Scientist: The target is the cyanophage baseplate Pam3 plug gp18 domain-containing protein: MQEISLSPSLSQKVYVSLGGQNCAIKLHQRSTGFYIDLYVDDAAIMQGVLCLNCIYLVRYKYLGFKGDLIFVDTKGDADPVYDEIGTRFKLYYASSDEVGR

The starting nanobody, numbered sequentially along its chain, is: QVQLVETGGGLVQAGGSLRLSCAASGNIEYPILIGWFRQAPGKQRELVAAIIGKTYIEYADSVKGRFTISRDNTKGSVYLQMNSLKPEDTAVYYCAAFVEEGPRRGKRYWGRGTQVTVSS

Co-folded model of the target and the binder:
């Protein structure tokens, strides 16, 4: 897996190369949870997906993303919250070989 | 129910070594994370070492080069070899396994912990 560097913020957008894909990741905190949008070459793969600890975010090969994304809580078993993103709640990219899809 | 049981904790002199073992009482299929956390008195719980996914290993910066995580593929047991121990390593060490049970569903397994005390 590859760690994606993030900062504690209510919202942020990061550009990163993942498995040869030119990605944009948008993250934002809502009252109902912490959410992710994913783009490859400026095309939306998914938008408004709820981030949960240790739950793959893309999940479905038909979305056209090679690999997957996952948040991991490095201090316990809580779901991601904006004020500890990147420090406690770390985002990882898993290649297609890692997830087997 | 699955229980994680840690063994191998104890008292050791600084510079010494310990090996922690974690055994599961049931079957844990394809964990997202399996490994070790610790909590020292008055501090927040922190990741020490974990296997994330199939082969990715993460260590806390404070233990890199001194601690080694390994897994027995046949038994599903996970181990933490702790070398060059320092008083700062004194903590309760917890085994943990995080499992995805389906879309938007996860299960968390925690051991009861084992005390590691490093004296100077």
């Amino acid at each position: 897996m590859q760690e994606i560097s993030l900062s504690p913020s209510l919202s942020q957008k990061v550009y990163v190369s993942l498995g040869g894909q030119n990605c944009a990741i948008k993250l934002h905190q809502r009252s109902t949870g912490f959410y992710i949008d994913l783009y490859v070459d400026d095309a939306a793969i998914m938008q408004g997906v709820l981030c949960l600890n240790c739950i793959y975010l893309v999940r479905y090969k038909y979305l056209g993303f090679k690999g997957d994304l996952i948040f991991v809580d490095t201090k316990g078993d809580a779901d991601p919250v904006y004020d500890e993103i990147g420090t406690r709640f770390k985002l990882y990219y898993a290649s297609s070989d890692e997830v087997g899809r | 129910q699955v229980q994680l049981v840690e063994t191998g904790g104890g008292l050791v002199q600084a510079g010494g070594s310990l090996r922690l073992s974690c055994a599961a009482s049931g079957n844990i299929e394809y964990p997202i994370l399996i490994g070790w956390f610790r909590q020292a008195p008055g501090k927040q719980r922190e990741l020490v070492a974990a296997i994330i996914g199939k082969t990715y290993i993460e260590y806390a910066d404070s233990v890199k080069g001194r601690f080694t995580i390994s897994r027995d593929n046949t038994k599903g047991s996970v181990y933490l070899q702790m070398n060059s121990l320092k008083p700062e390593d004194t903590a309760v060490y917890y085994c943990a396994a995080f499992v995805e049970e389906g879309p938007r569903r996860g299960k968390r397994y925690w051991g009861r912990g084992t005390q590691v005390t490093v004296s100077s």

All structures and outcomes here are computed predictions, not measurements.

What does the first step, K54Y in the binder's CDR2, do?

Colleague: K54 rests against target E98 and makes a backbone hydrogen bond with it. Predicted binding is about unchanged, so the starting design remains the incumbent, our best so far. Tyrosine only grazes E98, suggesting that the lysine's contact contributes little.

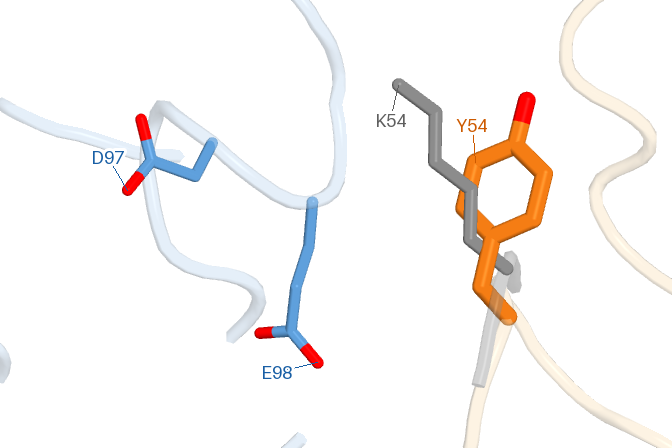
K54Y near target D97 and E98, with the old side chain gray, the new one orange and target residues blue. Each close-up shows one of several predicted models, with close polar atoms joined by dashes; only those that persist from model to model count as bonds in the text.

Scientist: And L33Y, in CDR1?

Colleague: L33 brushes target V72. The mutant is predicted to bind far more weakly and is dropped. It has no reliable modelled pose, so crowding by the ring is only a guess.

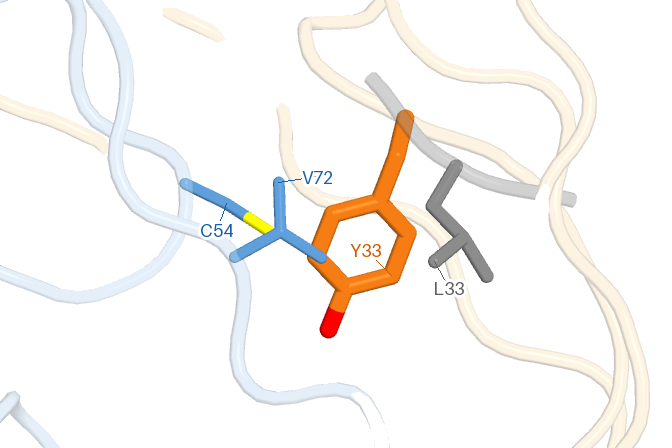
L33Y beside target C54 and V72.

Scientist: What about E58I, in CDR2?

Colleague: E58 forms a salt bridge with target K90. The mutation is expected to help greatly, giving a new incumbent. Isoleucine lies against target Y92, and this nonpolar contact probably outweighs an ion pair that must compete with water.

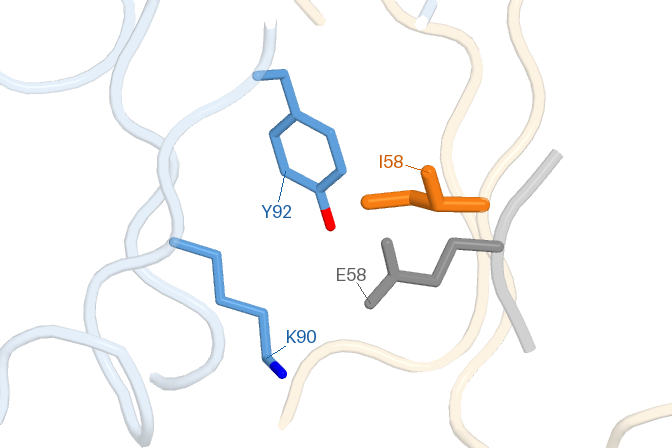
E58I with target K90 and Y92.

Scientist: How does G53Y fare in that loop?

Colleague: G53 hardly reaches target Y56. Tyrosine is expected to hurt, so glycine stays. The ring meets target E98 but may be too bulky for the space.

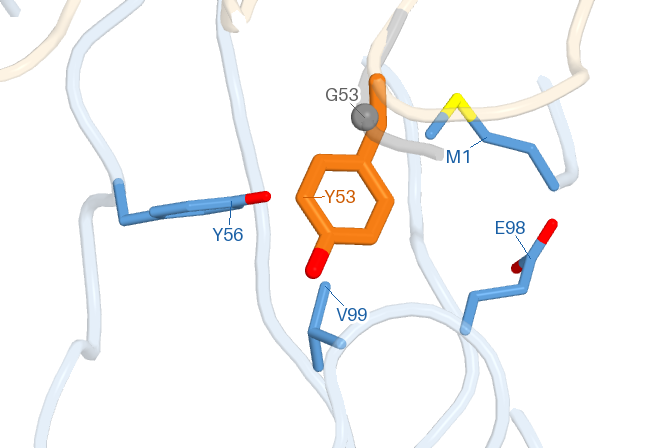
G53Y among target M1, Y56, E98 and V99.

Scientist: And L33Y again, now alongside I58?

Colleague: Here L33 sits against target C54. Again the prediction is much weaker binding, and we keep leucine. Tyrosine still contacts C54, but framework residues lose hydrogen bonds to the backbone of target T74 and K75. The larger ring may shift how the nanobody sits.

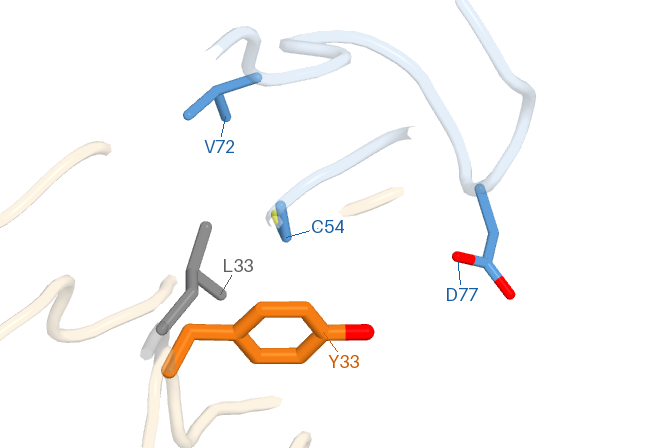
L33Y with target C54, V72 and D77.

Scientist: What happens with E100Q, in CDR3?

Colleague: E100 touches target I55, hydrogen-bonds to the target's Y56 backbone and pairs with its R59. The mutant is predicted to bind more tightly and becomes the incumbent. Glutamine gives up the salt bridge, keeps the other contacts and adds packing against Y56. A neutral amide is probably easier to bury there. Binder L47 also switches its backbone hydrogen bond from target T74 to K75.

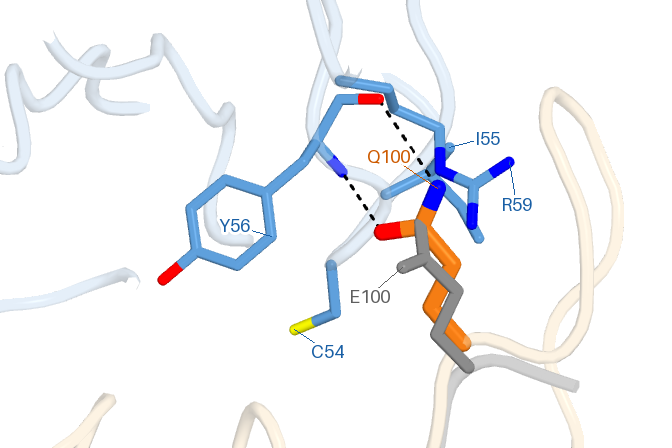
E100Q near target C54, I55, Y56 and R59.

Scientist: And F98M, nearby?

Colleague: F98 leans on target C54 and D77. Expected binding stays level, and phenylalanine remains. Methionine reaches the same residues, so an aromatic ring seems unnecessary.

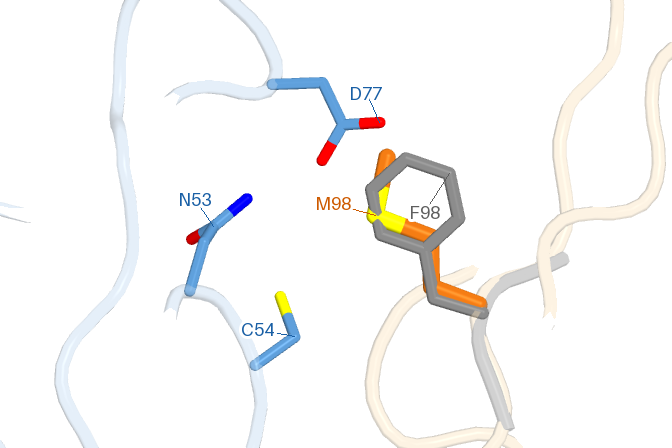
F98M with target N53, C54 and D77.

Scientist: What does R108S do in CDR3?

Colleague: R108 lies against target D77, forms a salt bridge with it and hydrogen-bonds to the target's N53 backbone. The mutation is predicted to make little difference and is set aside. Serine touches and hydrogen-bonds to D77, which may compensate for the lost charge.

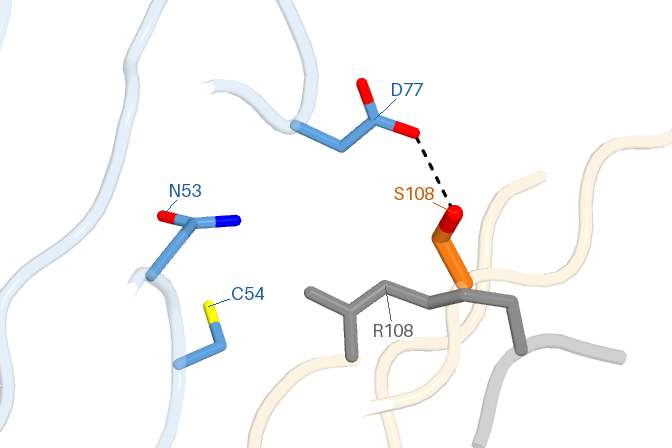
R108S beside target N53, C54 and D77.

Scientist: How about G106R, in the same loop?

Colleague: G106 just skims target I55. Predicted binding holds steady, as does the incumbent. Yet arginine contacts target L52 and I55, hydrogen-bonds to the N53 backbone and pairs with D79. Binder R108 loses its own bond to N53, which may offset the gains.

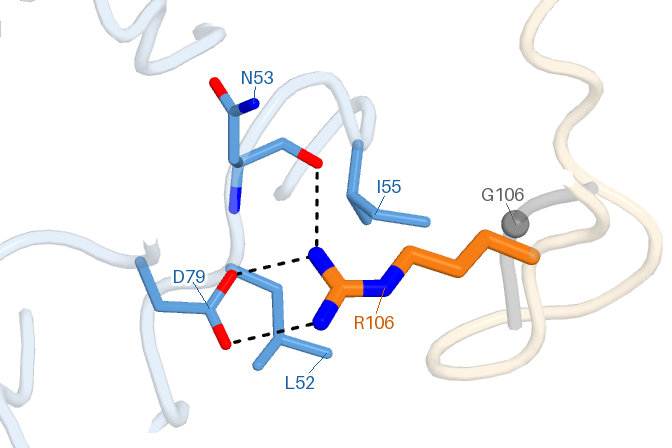
G106R with target L52, N53, I55 and D79.

Scientist: And R105H, next door?

Colleague: R105 has only marginal contact with target I55. Histidine is expected neither to help nor to hurt, and is not adopted. It stays just as peripheral, which probably explains the result.

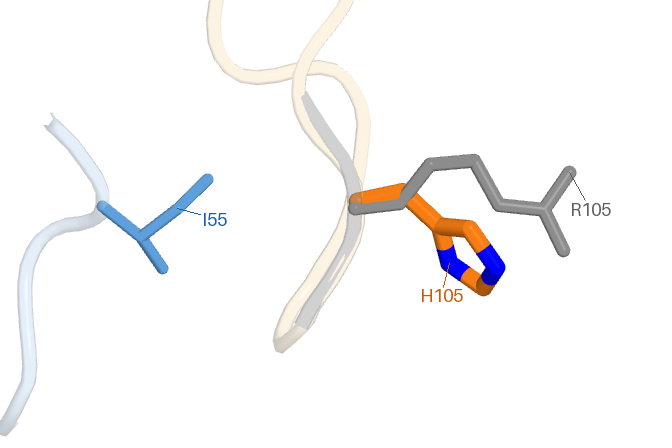
R105H near target I55.

Scientist: Back in CDR2, what about G53V?

Colleague: G53 now sits at the edge of target M1 and E98. Valine is expected to help, and this design takes over as incumbent. It nestles against both, while binder I32 gains contact with target I55 and binder G102 makes a backbone hydrogen bond with target R59. Valine plausibly fills a gap too small for tyrosine, although tyrosine was tried on an earlier incumbent.

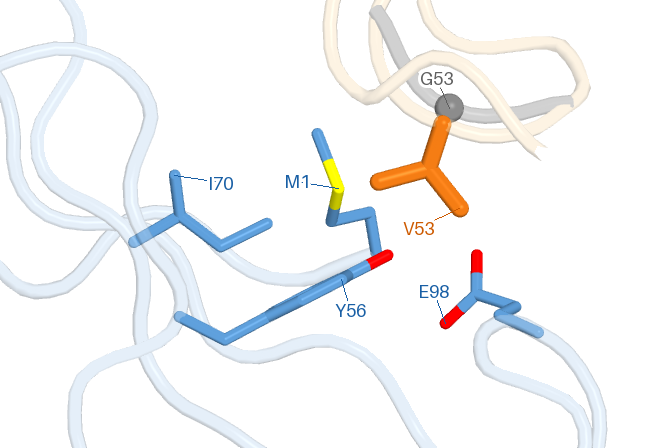
G53V among target M1, Y56, I70 and E98.

Scientist: What of Y56L, at the binder's own Y56?

Colleague: That CDR2 tyrosine covers target M1 and Y92. Binding is predicted to be similar, so it stays. Leucine contacts both, suggesting that a nonpolar surface is enough.

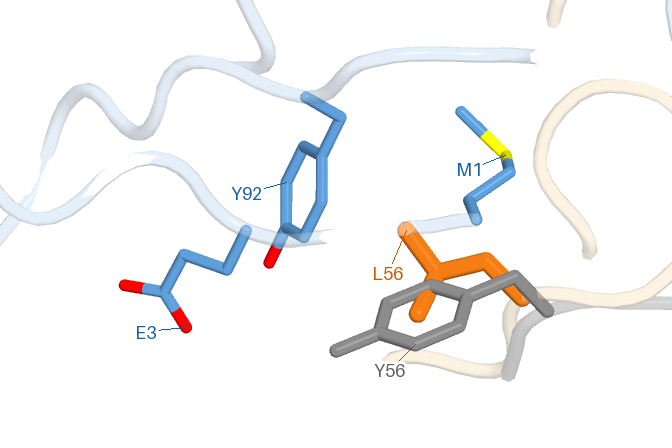
Binder Y56L with target M1, E3 and Y92.

Scientist: And I34V, in CDR1?

Colleague: I34 has no lasting contact with the target. No real change is expected, and we retain isoleucine. Valine makes none either, so the position seems to lie outside the interface.

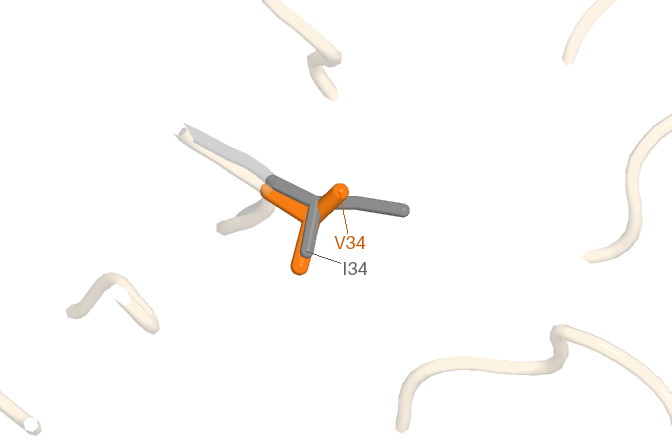
I34V, with no target residue close enough to draw.

Scientist: What does R108I do?

Colleague: R108 still engages target D77 and the N53 backbone. This mutant is predicted to bind more weakly and is discarded. Isoleucine touches D77 but cannot hydrogen-bond through its side chain. Since serine is tolerated, the aspartate probably needs a polar partner, charged or not.

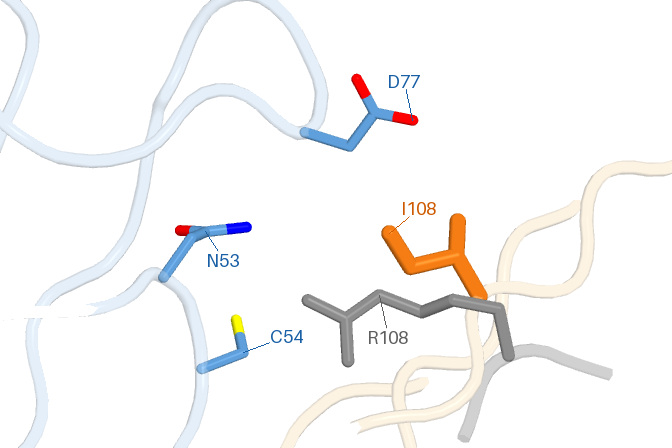
R108I beside target N53, C54 and D77.

Scientist: How does I32F fare in CDR1?

Colleague: I32 fits against target C54, I55, Y56 and I70. Phenylalanine is expected to hurt, leaving the incumbent in place. It touches the same residues, while binder I58 loses a contact it has by now with target T74. The contacts explain little, though the ring may fit this patch less well.

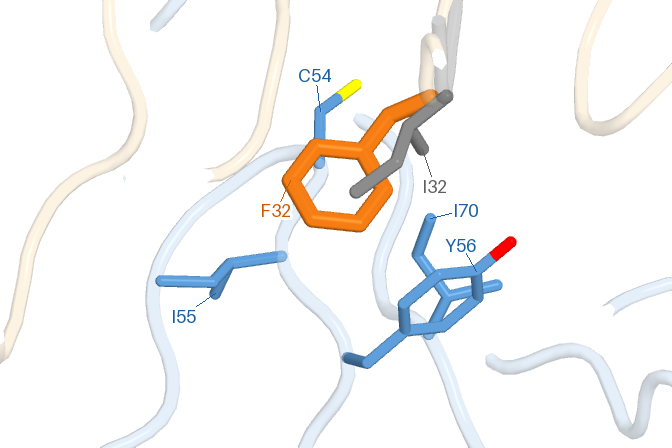
I32F against target C54, I55, Y56 and I70.

Scientist: And Y56W on the binder?

Colleague: The tyrosine still rests on target M1 and Y92. Predicted binding is much the same, so tryptophan is not kept. Like leucine, it preserves both contacts, and the site appears relaxed about size.

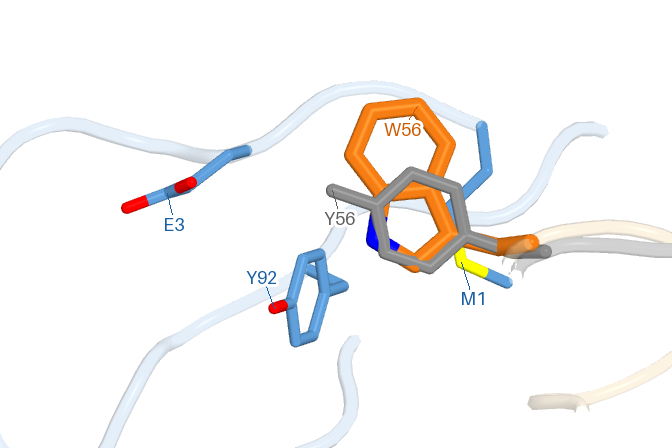
Binder Y56W with target M1, E3 and Y92.

Scientist: What about R104K, in CDR3?

Colleague: R104 passes lightly over target V49, L50 and L52. The expected effect is negligible, and arginine stays. Lysine keeps the charge and only grazes target L52 and I55, so probably little is at stake.

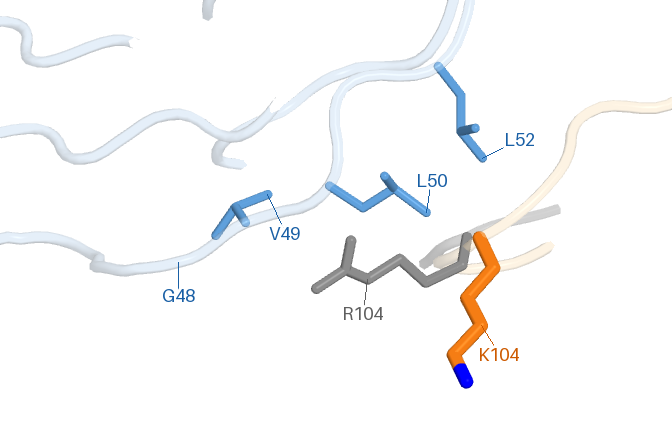
R104K near target G48, V49, L50 and L52.

Scientist: Which design comes out best overall?

Colleague: The one carrying E58I, E100Q and G53V. It has a confidently modelled interface and is predicted to bind far more tightly than the start: QVQLVETGGGLVQAGGSLRLSCAASGNIEYPILIGWFRQAPGKQRELVAAIIVKTYIIYADSVKGRFTISRDNTKGSVYLQMNSLKPEDTAVYYCAAFVQEGPRRGKRYWGRGTQVTVSS

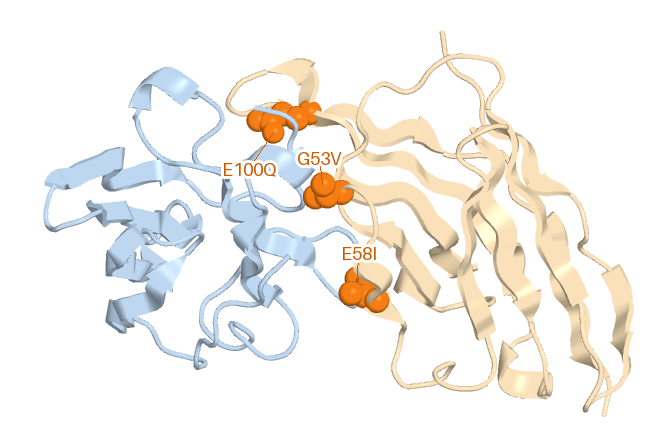
The final complex, with the target pale blue, the binder pale orange and side chains that differ from the start as orange spheres.

Scientist: So what does this target want from a binder?

Colleague: The predictions favor modestly sized nonpolar side chains at several key positions. Binder I32 and L33 serve the patch around target C54, and V53 fits against target M1 and E98. Isoleucine at binder 58 gives the largest predicted gain, although its contact moves from target Y92 to T74 in the final design. Binder 56, over target M1 and Y92, accepts tyrosine, leucine or tryptophan, and binder 98, by target C54 and D77, accepts phenylalanine or methionine.

Among polar contacts, they favor neutral glutamine at binder 100, bonded to the target's Y56 backbone, and a hydrogen-bond donor at binder 108 facing target D77. Framework L47 adds a backbone bond to target K75, though no step tests it directly.

They argue against aromatic rings at binder 32, 33 and 53, and against isoleucine at 108. A salt bridge alone is no reason to choose a residue: two of the predicted gains come with losing one, and adding one at binder 106 brings no expected benefit.